User: Here is a 77-residue minibinder, the starting design: DYDFDMYAVVFEVDGKIYEVDLGKMNKLTEKELKKIREILGMSEEEIKELKSLAKKKKNYFKAFKLLVKAYLEKLDN

Its target is a bacterial acyl-CoA thioesterase: MNNTSHLVKNEDLNHHGTLYAGRMADWFIEACFIEANLHFSNPENIVCLKIHGLKFSAPAKKGNIVHIRTMFAYTGKTSIMIYGKAFKGSNPCNVMVDGFVTFVSVDKKGNKMPHNIVFTPKSDEENIIHKKAIRLRKSELKLKQML

The predicted pose of the binder on its target:
């Protein structure tokens, strides 16, 4: 579990005075990549496949400090699923956005390859997030077939 | 047994789950494109940009971020 933090500055704001969605996306995806990459000696060994299960709960404004807490949610044969939660200030309950990012282990040629990382949920929070990840993955398989 | 495809955004609206997959972006029908626009609140210009970026893998990260931006903006509303 890792935390990254950002101060919202003038250059980070849209014309409505809130944090640009693109800037938030950059911060969120990078935090999730850092969490996943801690288990790899070379960052070229994983690639970002998708972001999913996003919920937006509140914007951020100038002077807010955005914290992004990340944790493992699920591991497959070649995949690693990270849960991220962005929140404002000192209270993790002030959620801005949360969601999941899936990464895949790849070889030097960019082909998918198995990893040896096993995630087993131990805490109540980890179990809740792991179950959400499993449900989301099942729902996405149904959606993919329907399109 | 499950192969992960290209960069995608998976989102939920009214209890239904949708996926926009960059690798399939330029293969979608006009009906499917209209559905994406309605769900994400994207303009025709934004869809055109997304399709253009999705033509080359080197631009997939930019296209991916455009999708995430649109989804976050939709969620904010």
């Amino acid at each position: 579990m890792n935390n990254t933090s950002h101060l919202v500055k003038n250059e980070d704001l849209n014309h409505h005075g809130t944090l640009y969605a693109g800037r938030m996306a950059d911060w969120f995806i990078e935090a999730c990549f850092i969490e996943a990459n801690l288990h790899f000696s070379n960052p070229e060994n994983i690639v970002c496949l998708k972001i999913h299960g996003l919920k937006f709960s509140a914007p951020a404004k100038k002077g807010n400090i955005v914290h992004i807490r990340t944790m493992f949610a699920y591991t497959g044969k070649t995949s690693i699923m990270i849960y991220g939660k962005a929140f404002k200030g000192s209270n993790p309950c002030n959620v801005m956005v949360d969601g999941f990012v899936t990464f895949v282990s790849v070889d030097k040629k960019g082909n998918k390859m198995p990893h040896n990382i096993v995630f087993t949920p131990k805490s109540d929070e980890e179990n809740i997030i792991h179950k959400k990840a499993i449900r989301l993955r099942k729902s996405e398989l149904k959606l993919k077939q329907m399109l | 047994d499950y192969d992960f495809d290209m960069y995608a955004v998976v989102f939920e609206v009214d209890g239904k789950i949708y996926e926009v997959d960059l690798g399939k972006m330029n293969k979608l029908t006009e009906k499917e494109l209209k559905k994406i626009r309605e769900i994400l609140g994207m303009s025709e210009e934004e869809i055109k940009e997304l399709k253009s970026l999705a033509k080359k893998k080197k631009n997939y990260f930019k296209a991916f971020k455009l999708l995430v931006k649109a989804y976050l903006e939709k969620l904010d509303n």

How does the binder sit?

Reply: Every structure and every effect on binding described here is computed rather than measured. The binder's first strand pairs with a target strand, with binder Tyr7, Ala8 and Val10 making backbone hydrogen bonds along target Leu49, Ile51 and Gly53. The fourth helix lays binder Phe64, Val68 and Leu72 on a nonpolar surface including target Ala21, Ala25, Ile29 and Ile51, while binder Lys65 forms a salt bridge with target Asp26. The binder's N-terminal loop reaches target Arg137 and Lys144.

Each design is compared with the template, the best design so far.

User: What does Y7D+M25N do?

Reply: Binder Tyr7 rests against target Cys48 and bonds to Leu49, while binder Met25, in the first helix, has no lasting contact. The design is predicted to bind more weakly. No reliable pose emerges, though a charge may be unwelcome beside those nonpolar residues.

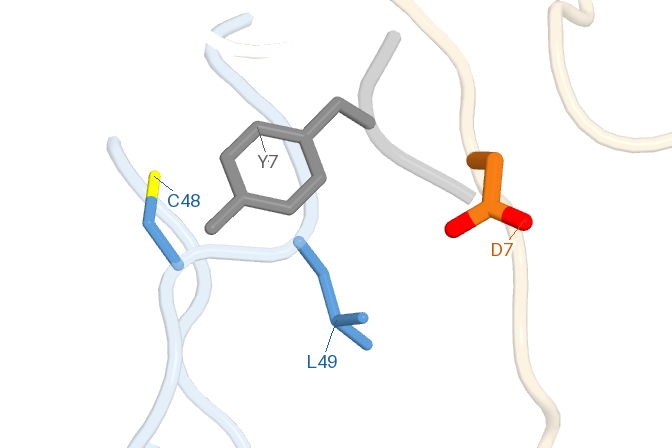
Y7D near target Cys48 and Leu49, overlaid on the template's pose, with the old side chain gray, the new one orange and target residues blue. Only one of the repeated predictions is pictured each time, with dashes for its possible hydrogen bonds; the description keeps to bonds found in a majority of the models.

User: And A8L+F64Y?

Reply: Binder Ala8 touches target Lys50 within the strand pairing, and binder Phe64 meets target Ile29, Cys48, Lys50 and Ile51. This pair comes out behind in the prediction. Its placement is uncertain, and either change could be responsible.

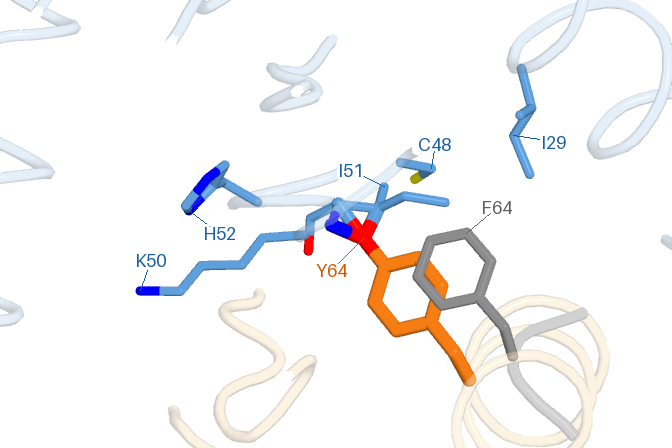
F64Y among target Ile29, Cys48, Lys50, Ile51 and His52.

User: What about D3L+Y7W?

Reply: Both lie in the binder's opening loop, where Asp3 grazes target Lys112 and Tyr7 meets target Cys48 and Leu49. The changes are expected to reduce affinity. Without a dependable pose, contacts cannot explain why.

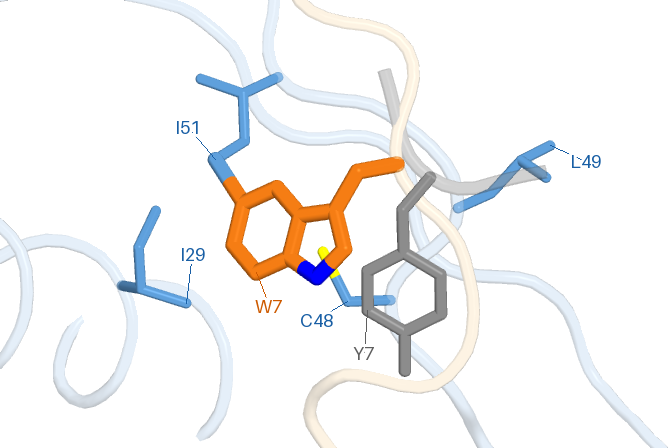
Y7W near target Ile29, Cys48, Leu49 and Ile51.

User: How does K65Y+L72I fare?

Reply: Binder Lys65 pairs with target Asp26, and binder Leu72 nestles against target Ala21, Met24 and Val97. Weaker binding is predicted, with no settled pose. Tyrosine cannot keep the salt bridge and isoleucine branches closer to the helix backbone, so both are plausible causes.

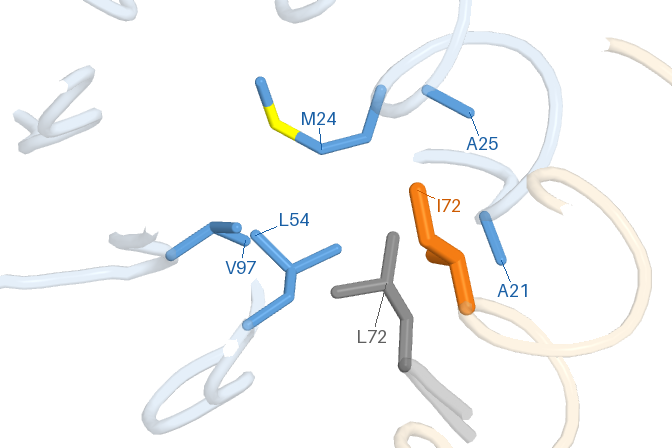
L72I among target Ala21, Met24, Ala25, Leu54 and Val97.

User: What happens with A8Y+K69V?

Reply: Binder Ala8 bonds to target Leu49 and Ile51, and binder Lys69, on the fourth helix, touches target Ala21. The prediction is about level, and the template stays. Binder Tyr8 keeps the backbone bonds and Val69 meets target Tyr20, but the pose shifts and the salt bridge to target Lys144 disappears. Gains and losses may cancel.

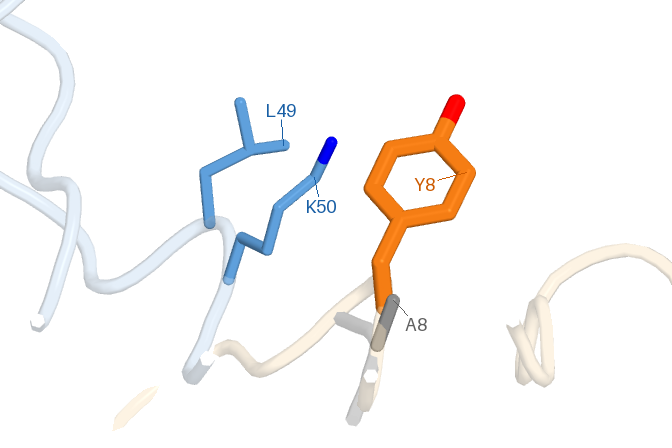
A8Y beside target Leu49 and Lys50.

User: And Y7W+D76K?

Reply: Binder Tyr7 contacts target Cys48 and Leu49, while binder Asp76, ending the fourth helix, touches target Phe56. Predicted affinity is essentially unchanged, so neither change is kept. Binder Trp7 still meets target Cys48, without the backbone bond to Leu49, and binder Lys76 still meets target Phe56. Tryptophan seems tolerable here, which casts suspicion on D3L in the earlier pair.

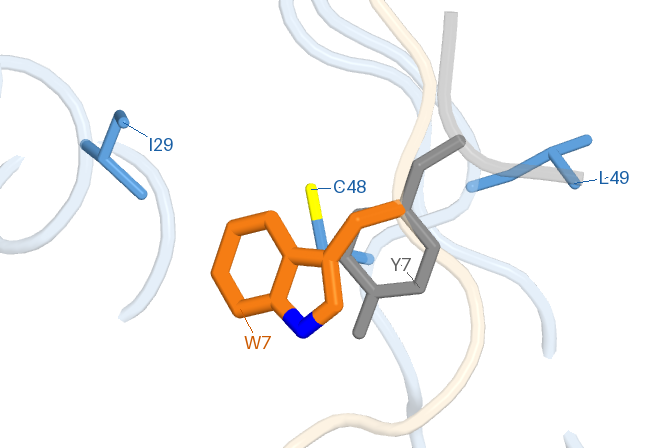
Y7W beside target Ile29, Cys48 and Leu49.

User: What does V10Q+V68E do?

Reply: Binder Val10 sits in the paired strand against target His52 and Glu140, and binder Val68 covers target Ala25 and Ile51. The design is predicted to bind more weakly and cannot be placed reliably. Burying glutamate against nonpolar residues is probably costly, though the strand change may contribute.

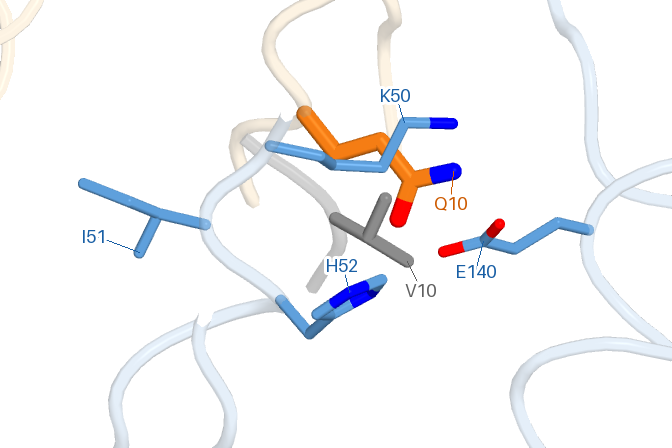
V10Q near target Lys50, Ile51, His52 and Glu140.

User: How about F4Y+L75V?

Reply: Binder Phe4 lies against target Leu49, Ser79, Thr102 and Arg137, and binder Leu75 against target Phe56. This design comes out far ahead in the prediction and becomes the template. Binder Tyr4 contacts target Leu49, Lys50 and Arg137 and makes a backbone hydrogen bond to Lys112, while binder Val75 stays on target Phe56. Binder Asp5 switches its salt bridge from target Lys144 to Lys112. A better-seated loop may be the reason, but neither change is isolated.

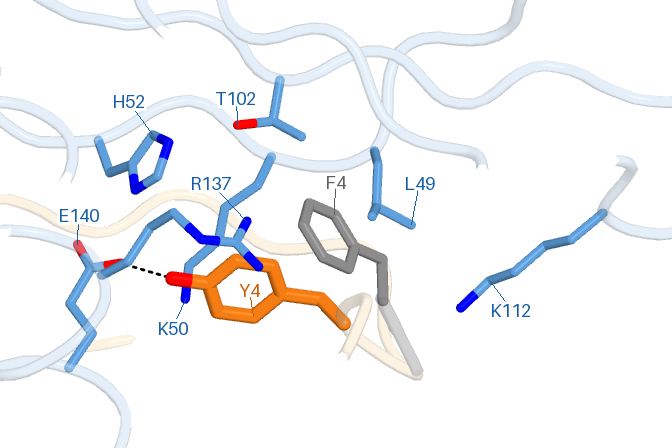
F4Y among target Leu49, Lys50, Thr102, Lys112 and Arg137.

User: What about E32F+K65M?

Reply: Binder Glu32, in the second helix, touches target Leu147, and binder Lys65 now forms salt bridges with target Asp26 and Glu30. The pair is expected to reduce affinity sharply. No trustworthy pose results, but methionine has no charge to offer that acidic patch, a likely part of the cost.

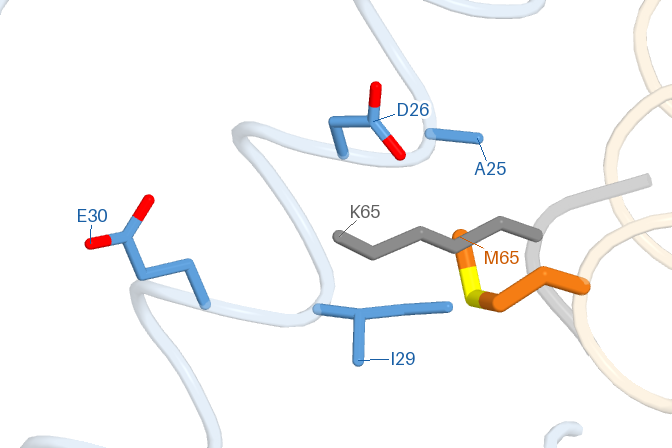
K65M near target Ala25, Asp26, Ile29 and Glu30.

User: And D5L+E32N?

Reply: Binder Asp5 pairs with target Lys112, and binder Glu32 rests on target Leu147. The prediction puts this design behind. Binder Leu5 only brushes target Val47 and Cys48, and binder Asn32 has no stable partner. The pose shifts, taking binder Tyr4 away from target Leu49 and Lys112, so the loop may have lost a restraint.

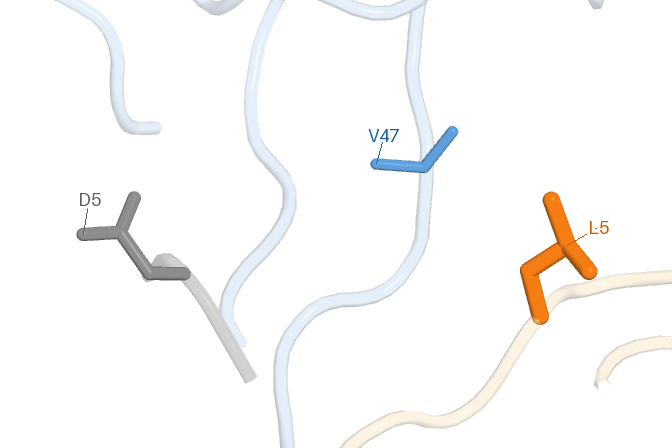
D5L near target Val47, with the old binder overlaid on the new pose.

User: What happens with M6S+D76Q?

Reply: Binder Met6, in the loop, skims target Leu49, and binder Asp76 touches target Phe56. The design is predicted to bind more tightly, and both changes enter the template. Binder Ser6 only grazes target Leu49 and Lys144, and binder Gln76 remains on target Phe56. Binder Tyr2 gains contact with target Arg137, while binder Asp5 loses its salt bridge. These contacts do not clearly explain the gain.

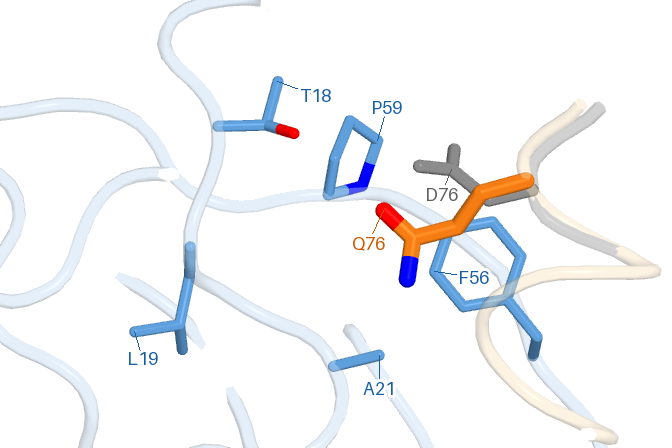
D76Q near target Thr18, Ala21, Phe56 and Pro59.

User: How does V20I+F64Y fare?

Reply: Binder Val20, in the second strand, has no regular target contact, while binder Phe64 covers target Cys48, Leu49 and Ile51. The prediction is roughly a tie, leaving the template unchanged. Binder Ile20 stays off the interface, and Tyr64 hydrogen-bonds to the backbone of target Cys48 and Leu49. Those bonds may only repay the cost of taking a hydroxyl out of water.

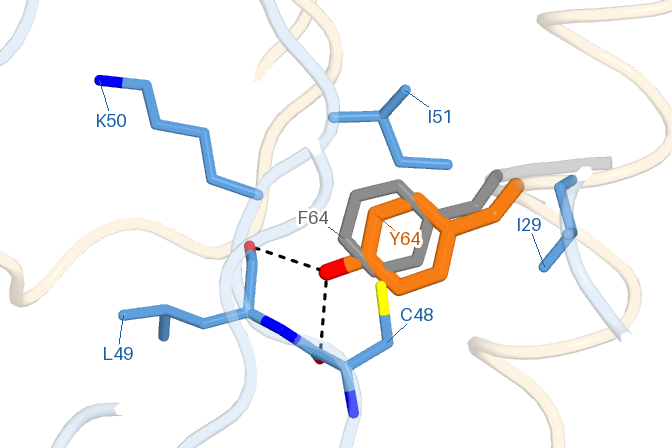
F64Y beside target Ile29, Cys48, Leu49 and Ile51.

User: What about Y4F+Y7F?

Reply: In this template, binder Tyr4 hydrogen-bonds to target Thr78 and has its backbone bond to Lys112, while binder Tyr7 leans on target Leu49. Much weaker binding is predicted. Binder Phe4 has no persistent contact, and Phe7 moves onto target Cys48 and Ile51. Only hydroxyl groups are removed, suggesting that one or both help position these rings.

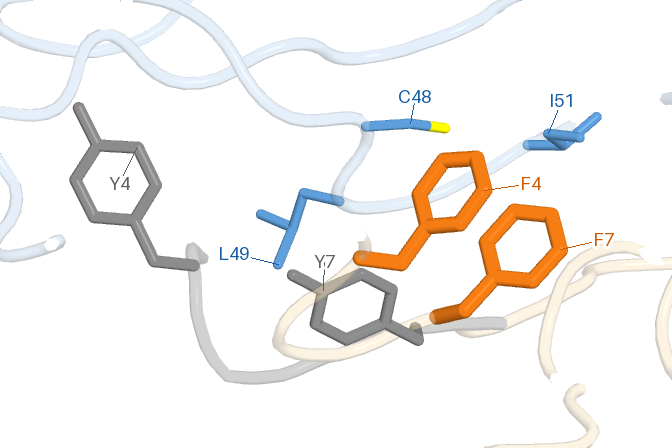
Y4F+Y7F near target Cys48, Leu49 and Ile51, with the old binder overlaid on the new pose.

User: And K69E+L72P?

Reply: Binder Lys69 lies along target Tyr20, Ala21 and Gly22, and binder Leu72 meets target Met24, Ala25, Phe56 and Val97. This design falls far behind in the prediction and has no clear pose. Proline probably distorts the helix while removing leucine's packing, and glutamate may add a penalty.

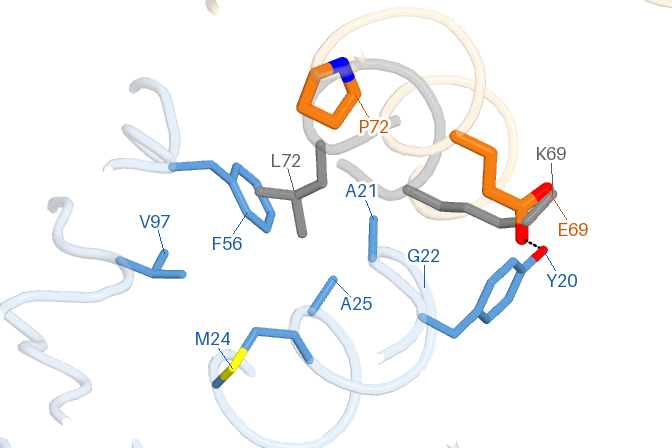
K69E+L72P near target Tyr20, Ala21, Met24, Phe56 and Val97.

User: What does D1E+K69Y do?

Reply: Binder Asp1 touches target Gly76 and hydrogen-bonds with Thr78, Ser79 and Arg137, while binder Lys69 spans target Tyr20 to Gly22. The changes are expected to reduce affinity. Binder Glu1 holds no steady contact, and Tyr69 keeps target Ala21 and Gly22. The longer acid may fit that polar site poorly, though binder Lys65 also loses packing against target Asp26.

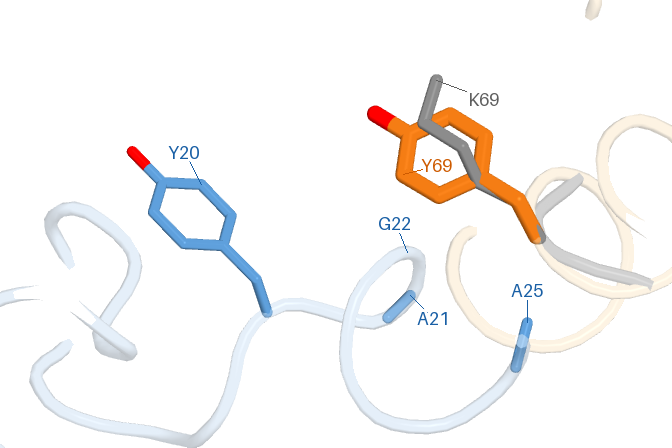
K69Y beside target Tyr20, Ala21, Gly22 and Ala25.

User: How about F61L+F64M?

Reply: On the fourth helix, binder Phe61 touches target Ile29 and Cys48, and binder Phe64 covers target Cys48, Leu49 and Ile51. The pair is expected to enhance affinity and joins the template. Binder Leu61 keeps target Cys48, and binder Met64 keeps the ring's partners. Binder Tyr4 gains target His52 and Arg137, and binder Leu72 gains target Ala21. Slimmer, more flexible side chains may let the binder settle better.

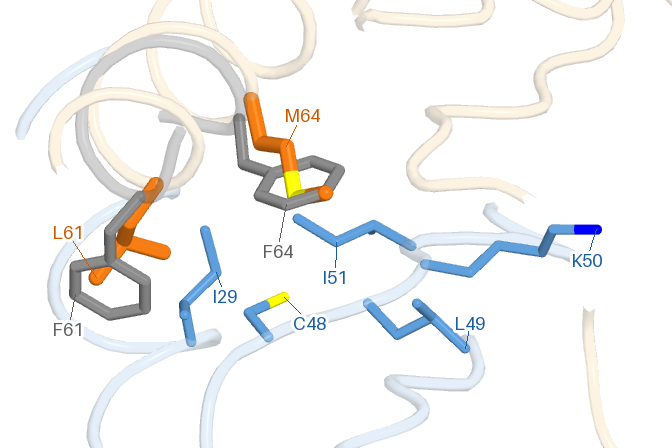
F61L+F64M among target Ile29, Cys48, Leu49 and Ile51.

User: What happens with D3H+Y4V?

Reply: Binder Asp3 now hydrogen-bonds to target Thr78, and binder Tyr4 contacts target Leu49, Lys50, His52, Thr102, Lys112 and Arg137. Predicted binding stays about the same, as does the template. Binder His3 has no lasting partner, and Val4 retains only target Leu49. The contacts do not explain this tolerance, which suggests that tyrosine is not essential here.

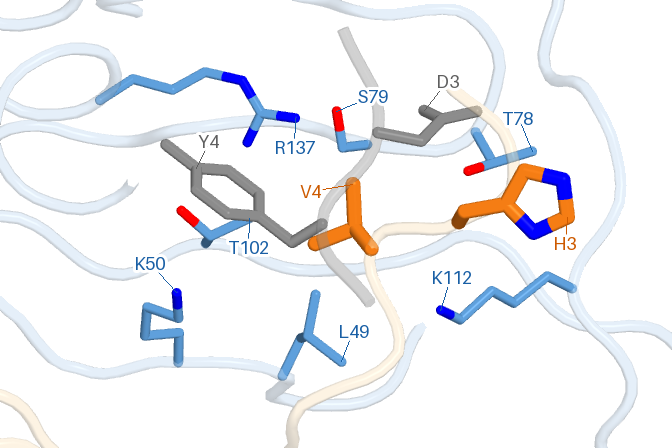
D3H+Y4V near target Leu49, Thr78, Thr102, Lys112 and Arg137.

User: And D1P+A8P?

Reply: Binder Asp1 now only brushes target Arg137, while binder Ala8 bonds to the backbone of target Leu49 and Ile51. The design is predicted to bind far more weakly. Binder Pro1 has no stable contact, Pro8 loses the bond to target Leu49, and binder Tyr4 loses target Lys50, His52 and Lys112. Proline lacks the amide hydrogen used in strand pairing, making A8P the likelier cause.

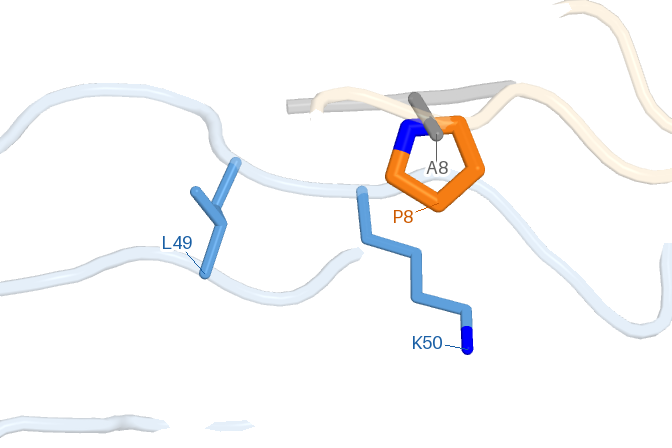
A8P beside target Leu49 and Lys50.

User: Which design ranks best overall?

Reply: The one carrying F4Y+M6S+F61L+F64M+L75V+D76Q comes out far ahead of the start in the prediction, with a confidently modelled interface. Its sequence is: DYDYDSYAVVFEVDGKIYEVDLGKMNKLTEKELKKIREILGMSEEEIKELKSLAKKKKNYLKAMKLLVKAYLEKVQN

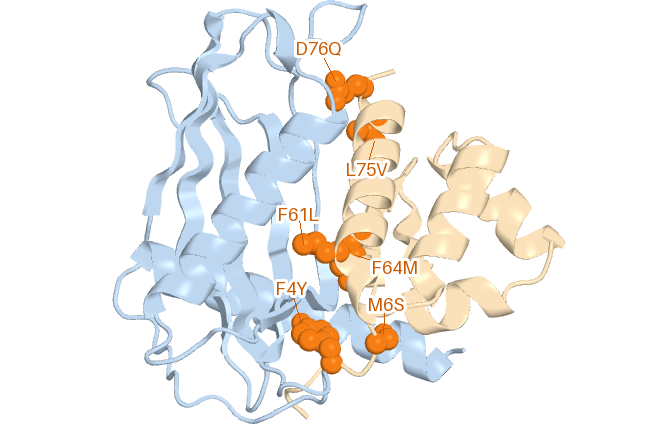
The final complex, with the target pale blue, the binder pale orange and side chains that differ from the start as orange spheres.

User: What does this target want from a binder?

Reply: The predictions favor a strand whose backbone, at binder positions 8 to 10, pairs with target Leu49 and Ile51. Beside it, they favor a helix with a nonpolar face: binder Leu61 and Met64 at target Cys48, binder Val68 at target Ala25 and Ile51, and binder Leu72 and Val75 at target Phe56. A positive charge at binder position 65 suits target Asp26, while binder position 76 accepts varied polar side chains.

In the binder's loop, the favored combination has Tyr4, a small polar Ser6 and an aromatic Tyr7, although valine at position 4 is tolerated alongside His3. The predictions argue against proline in the paired strand or contact helix, acids at binder positions 7 and 68, an uncharged position 65, and phenylalanine at both 4 and 7. Because the changes come in pairs, each single-position preference remains an inference.